Interviewer: The target is a putative sensory transduction regulator from Alphaproteobacteria, possibly just one domain of it.

Its sequence is: MKALSFALVAAFLPLPALAQTIGNSTAEAPLIKASAPEDVASEMQRLGYRAQLTTDNVGDPQIKSAAGGSNFLVWFYDCQDGNECGSIQFSVGFDTPSGLDLAVANEWNQQNRYGKAHLDDERDPYVQMDIAINGGMSPELFADNLKLWEDIVARFKQHIDW

The starting minibinder is: MELEEMVELYFRVKAYAKEDPEAKELADEFKLLTKAKANNTMEPRVLEFRTRLVAAKIREYLGRVE

Backbone model:
Amino acid sequence: MKALSFALVAAFLPLPALAQTIGNSTAEAPLIKASAPEDVASEMQRLGYRAQLTTDNVGDPQIKSAAGGSNFLVWFYDCQDGNECGSIQFSVGFDTPSGLDLAVANEWNQQNRYGKAHLDDERDPYVQMDIAINGGMSPELFADNLKLWEDIVARFKQHIDW
Amino acid sequence: MELEEMVELYFRVKAYAKEDPEAKELADEFKLLTKAKANNTMEPRVLEFRTRLVAAKIREYLGRVE
């Protein structure tokens, strides 16, 4: 009687559960939304950025952060009564001893696809990056935008000789 | 106009915005100007001109409802 061959059956449990788990987790990753400022700040923190959620002067959300060796702000826009915001903007300014030539900002804008530069009325430089995230953004795409912003801040500082 | 004055005027008109579409329109426009002042996103002379214009409309509105 050759009934002793059944011992090898337990060794062949396929790994379909691992494949299903991986696929389901990827398909259901939560979106980062401007309508959830706490989630924006938490995701920035998870990615290794300081992120302090606060409120701006008109009652909209704001995040204080740092990247590229400088403090910067996350402004929230398209809000309804301080809520249901639709977009964010990364913004940093530099207080220079005597302001810069307007050409410095124009040269940056001609040389860079991301990060819009301008000078204020004291000719102090700003660079800002708007993110239209109405409807949400994947955590991976959000991380890519933060890395892009960090590079923009570092390159802008070199451009203005900060 | 100084940022602090703009913020004060904004909240005065905003107090009527829930119930009055005219107040809501004025509040929404002045909020954008106030944030532009705080965030340095608008050419300063243009910002000052628009701010004075909308502030005058807000003060006229408040004179009718207060």

Designer: All the structures and binding effects here come from computation, not measurement.

Interviewer: Would changing the binder's Y10 to phenylalanine, Y10F, disrupt binding?

Designer: No, predicted binding looks undisturbed. In helix 1, either ring rests against the target's V58, so the hydroxyl seems dispensable. With nothing gained, the starting design remains the incumbent.

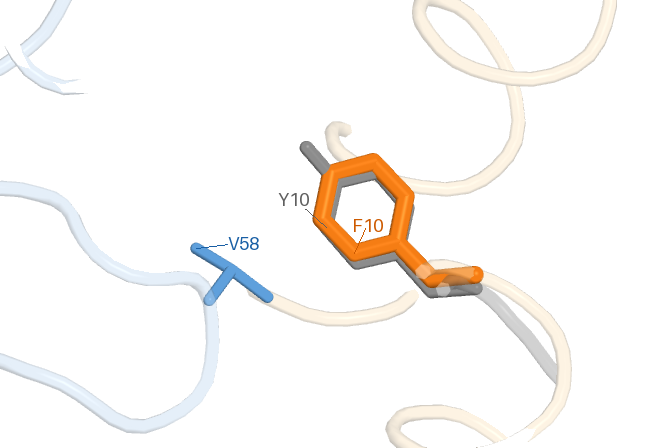
Y10F beside the target's V58, with the old side chain gray, the new one orange and target residues blue. Throughout, dashed lines are the polar contacts of just the one model drawn; the text counts only contacts that most of the models share.

Interviewer: Does K31I make a better or a worse binder?

Designer: A far worse one, by prediction. K31, in helix 2, lies against the target's V58, forms a salt bridge with D60 and hydrogen-bonds to the backbone of C79. The variant yields no reliable bound structure. Isoleucine is hydrophobic enough for V58, but lacks the charged tip that probably holds this patch together.

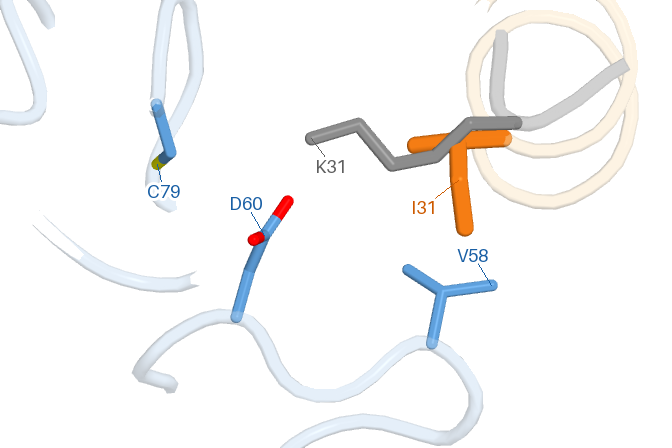
K31I overlaid on the incumbent's pose, with the target's V58, D60 and C79.

Interviewer: Does E43L render the binder less effective?

Designer: No, it is predicted to be more effective, and becomes the incumbent. Neither residue at this loop position touches the target consistently, so contacts don't explain the gain. Shedding a negative charge may help against an aspartate-rich site, but that is conjecture.

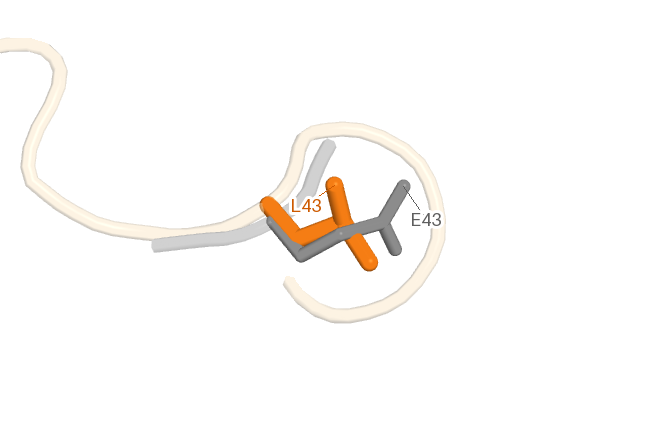
E43L, with no target residue near enough to be drawn.

Interviewer: Would P44R disrupt binding in this new incumbent?

Designer: Yes, predicted binding is severely disrupted. P44, in helix 3, sits against the target's D121. Arginine might seem a natural partner for aspartate, yet no dependable pose emerges. Proline's compact, rigid ring may be needed to shape the start of the helix, so it stays.

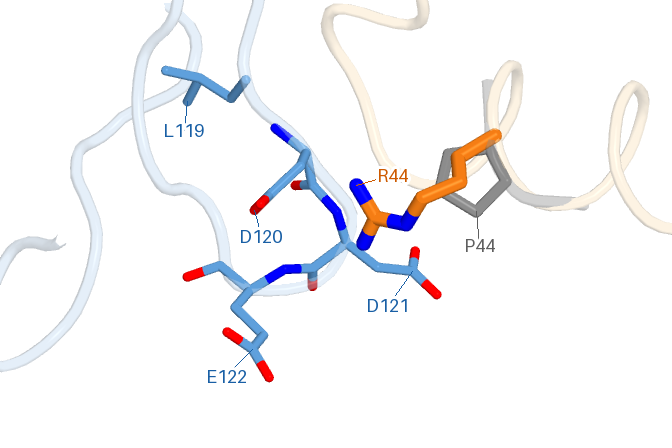
P44R overlaid on the incumbent's pose, with the target's L119, D120, D121 and E122.

Interviewer: Is the binder better or worse with T34I?

Designer: Neither; it stays comparable in the predictions. Both side chains reach the target's V58 from helix 2, and the extra hydrophobic bulk brings no evident benefit. The binder's K31 regains its bond to the target's C79 backbone, which comes and goes between models. T34 is retained.

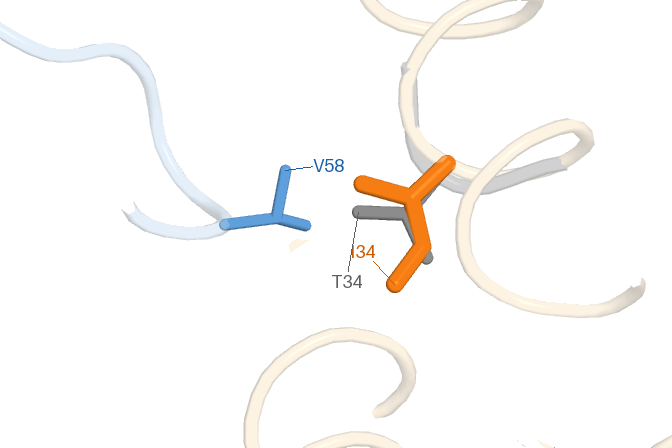
T34I next to the target's V58.

Interviewer: Does K35A make the binder less effective?

Designer: Yes, far less, according to the prediction. From helix 2, K35 forms salt bridges with the target's D56 and D60, leans on V58 and Y77, and hydrogen-bonds to the F76 backbone. Alanine has neither the reach nor the charge for that, which likely explains why the variant finds no convincing pose.

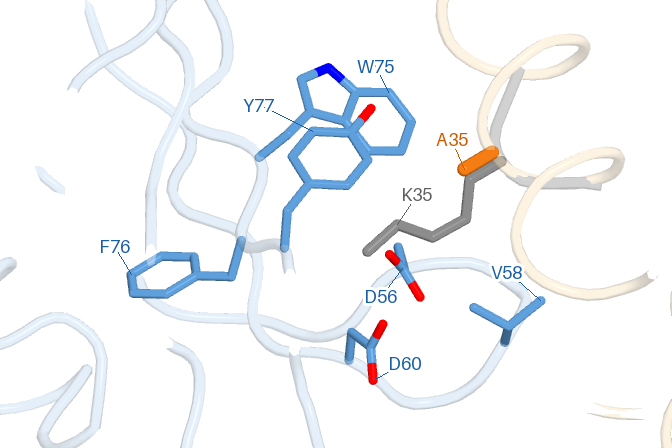
K35A overlaid on the incumbent's pose, with the target's D56, V58, D60, W75, F76 and Y77.

Interviewer: Would L3N weaken binding?

Designer: Yes, it is expected to. L3, early in helix 1, only grazes the target's N57, and asparagine makes no consistent contact. So small a loss hardly explains the decline. Asparagine's poorer fit to helices might contribute.

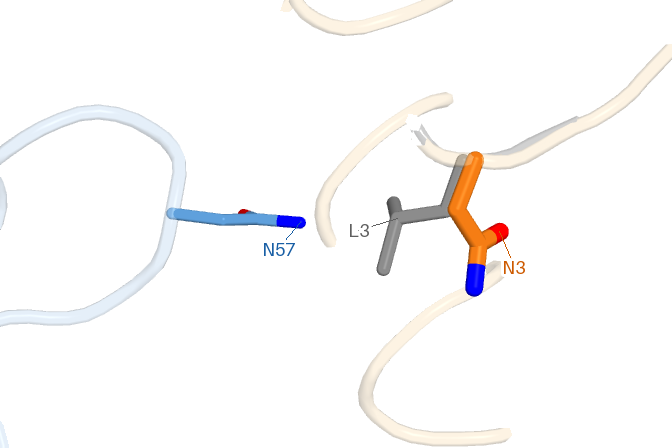
L3N near the target's N57.

Interviewer: What about K14N: a better or a worse binder?

Designer: A better one, as modelled. This helix 1 position trades a salt bridge with the target's D81 for a hydrogen bond to the same residue, and the binder's K31 again bonds to the target's C79 backbone. A shorter, neutral side chain may fit more comfortably beside that loop. K14N joins E43L in the incumbent.

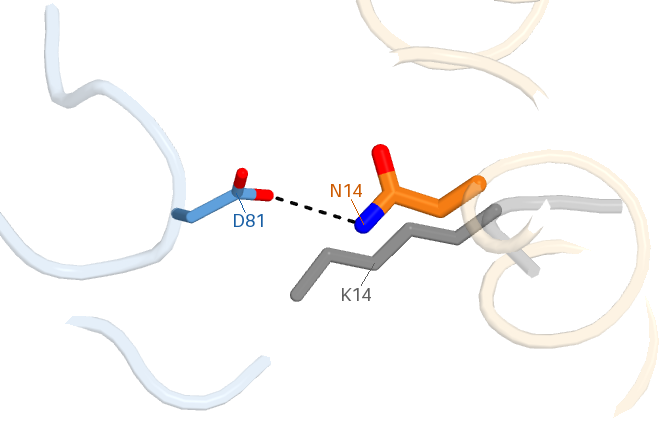
K14N beside the target's D81.

Interviewer: Does V7K leave the binder less effective?

Designer: Yes, the predicted loss is large. In the incumbent, V7 of helix 1 just brushes the target's N57, and lysine does the same, so contacts offer no explanation. Perhaps a long, charged side chain disturbs the binder's own packing. Valine stays.

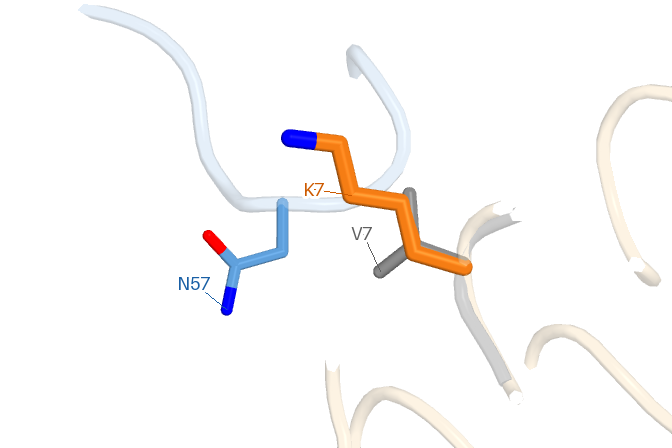
V7K near the target's N57.

Interviewer: Would L3R disrupt binding?

Designer: Yes, computed binding falls. Arginine skims the target's N57 as leucine does, and a new contact between the binder's K31 and the target's D60 doesn't rescue it. Arginine is comfortable in helices, so lost hydrophobic character fits this and L3N better than helix preference alone.

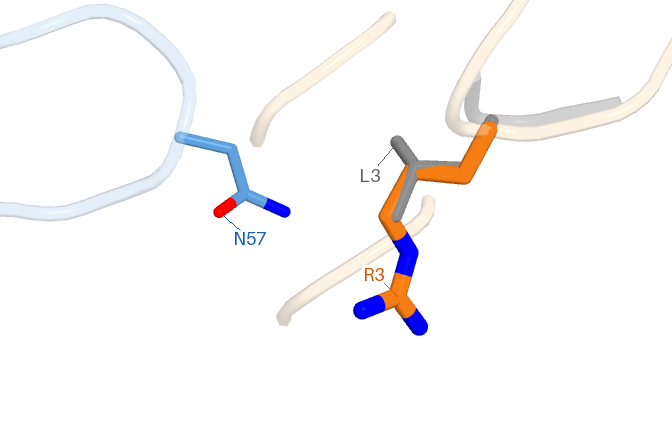
L3R near the target's N57.

Interviewer: Does N39L turn this into a better or a worse binder?

Designer: A much worse one, the model predicts. N39, at the end of helix 2, hydrogen-bonds to W75, Y77, Q89, S91 and Q128 on the target's strands. Leucine keeps only the packing against W75, and the binder's A38 loses touch with that ring. The binder's L32, K35 and T41 pick up contacts with the target's Y77, D60 and H118, respectively, but these apparently cannot replace an amide that both donates and accepts hydrogen bonds.

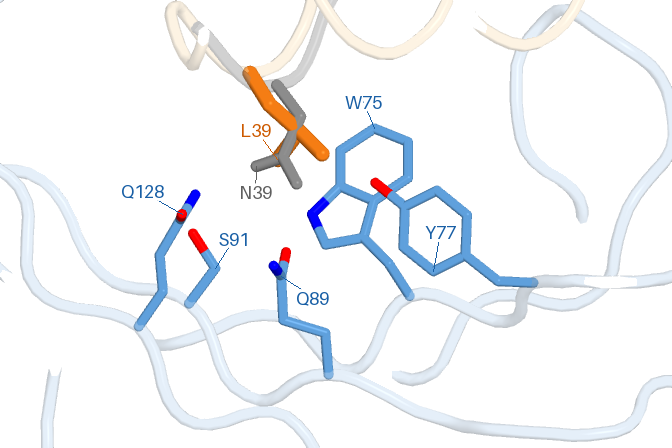
N39L among the target's W75, Y77, Q89, S91 and Q128.

Interviewer: Is the binder less effective with L3I?

Designer: No, it is predicted to be about equally effective. Isoleucine has the same glancing contact with the target's N57. It is tolerated where asparagine and arginine are not, suggesting that hydrophobicity matters here more than exact shape. The incumbent keeps leucine.

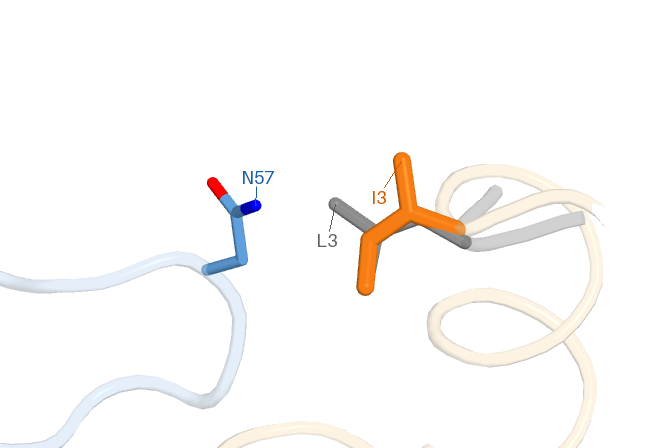
L3I near the target's N57.

Interviewer: Would N14H disrupt binding?

Designer: No, modelled binding is much the same. Histidine also hydrogen-bonds to the target's D81, which supports the idea that a compact polar partner is enough. The bond from the binder's K31 to the target's C79 backbone drops out without evident cost. N14 remains.

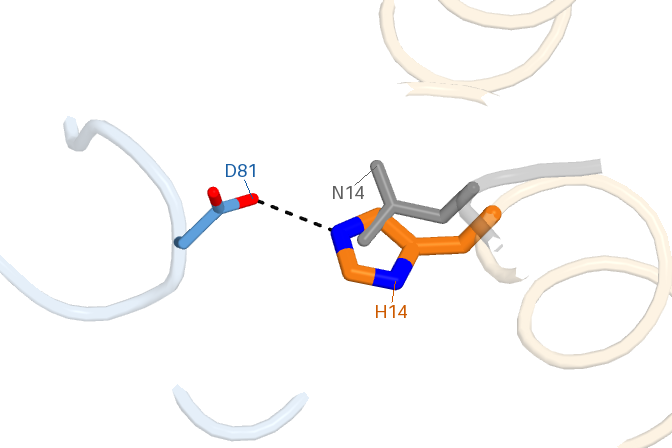
N14H beside the target's D81.

Interviewer: Does A38Q give a better or a worse binder?

Designer: A worse one, in the prediction. A38, in helix 2, nestles against the target's W75. Glutamine keeps that contact, packs against N57 and hydrogen-bonds to its side chain and backbone. The added contacts don't translate into a gain, perhaps because the larger residue crowds a spot that suits alanine.

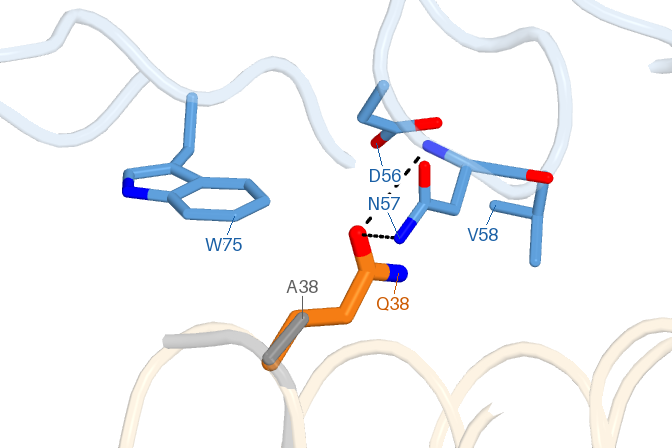
A38Q with the target's D56, N57, V58 and W75.

Interviewer: Does F11L render the binder less effective?

Designer: Yes, it is expected to bind less well. F11 reaches from helix 1 to the target's V58, whereas leucine has no lasting contact. The binder's N14 and K31 also lose their hydrogen bonds to the target's D81 and C79 backbone. The large ring may help seat this whole region.

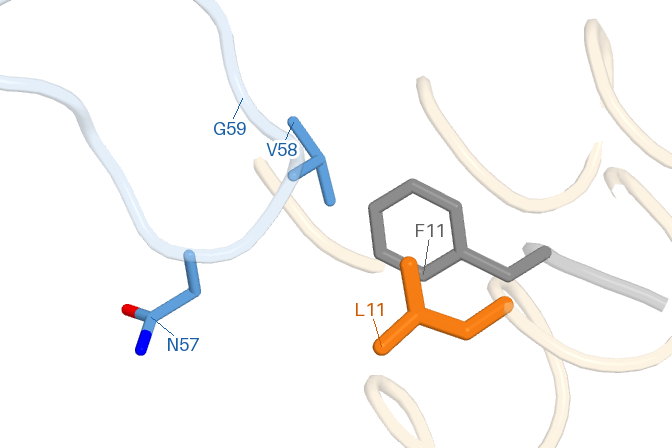
F11L with the target's N57, V58 and G59.

Interviewer: Would F11K impair binding?

Designer: Yes, predicted binding suffers. Lysine gives up the target's V58 and scarcely reaches N57, and the same hydrogen bonds vanish as with leucine. Since both a hydrophobic and a charged replacement fall short, the aromatic ring's size and shape probably matter.

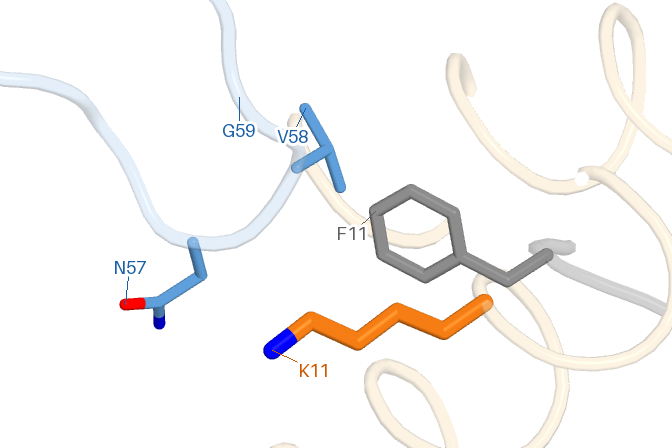
F11K with the target's N57, V58 and G59.

Interviewer: Which design comes out best overall?

Designer: The incumbent carrying E43L and K14N. It is predicted to bind far better than the starting design, with a confidently modelled interface that also includes a hydrogen bond from the binder's K24 to the target's Q80.

Its sequence is: MELEEMVELYFRVNAYAKEDPEAKELADEFKLLTKAKANNTMLPRVLEFRTRLVAAKIREYLGRVE

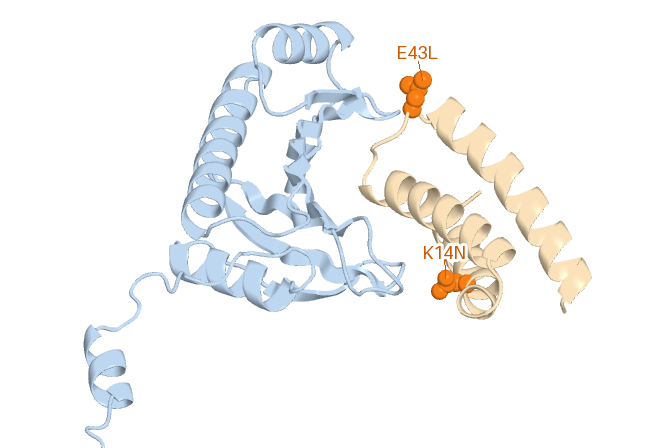
The whole final complex, with the target pale blue, the binder pale orange and side chains that differ from the start as orange spheres.

Interviewer: What does this target want from a binder?

Designer: The predictions favor a helix 2 anchored by long, positive side chains and an amide: K31 and K35 against the target's acidic patch at D56 and D60, and N39 bonding into its strands around W75. Hydrophobic replacements at any of these are very costly.

The target's V58 is best surrounded by the binder's F11, an aromatic ring at 10, and threonine or isoleucine at 34. Near the target's D81, asparagine or histidine at binder position 14 is preferred to lysine. The binder's N40 contacts the target's H118, D120 and Y126, though no trial probes it.

Elsewhere on the binder, the predictions favor a small residue at 38, proline at 44, leucine over glutamate at 43, and hydrophobic residues at 3 and 7. They argue against adding positive charge just because the site is acidic, since the lysines and arginines introduced at 3, 7, 11 and 44 all lower predicted binding.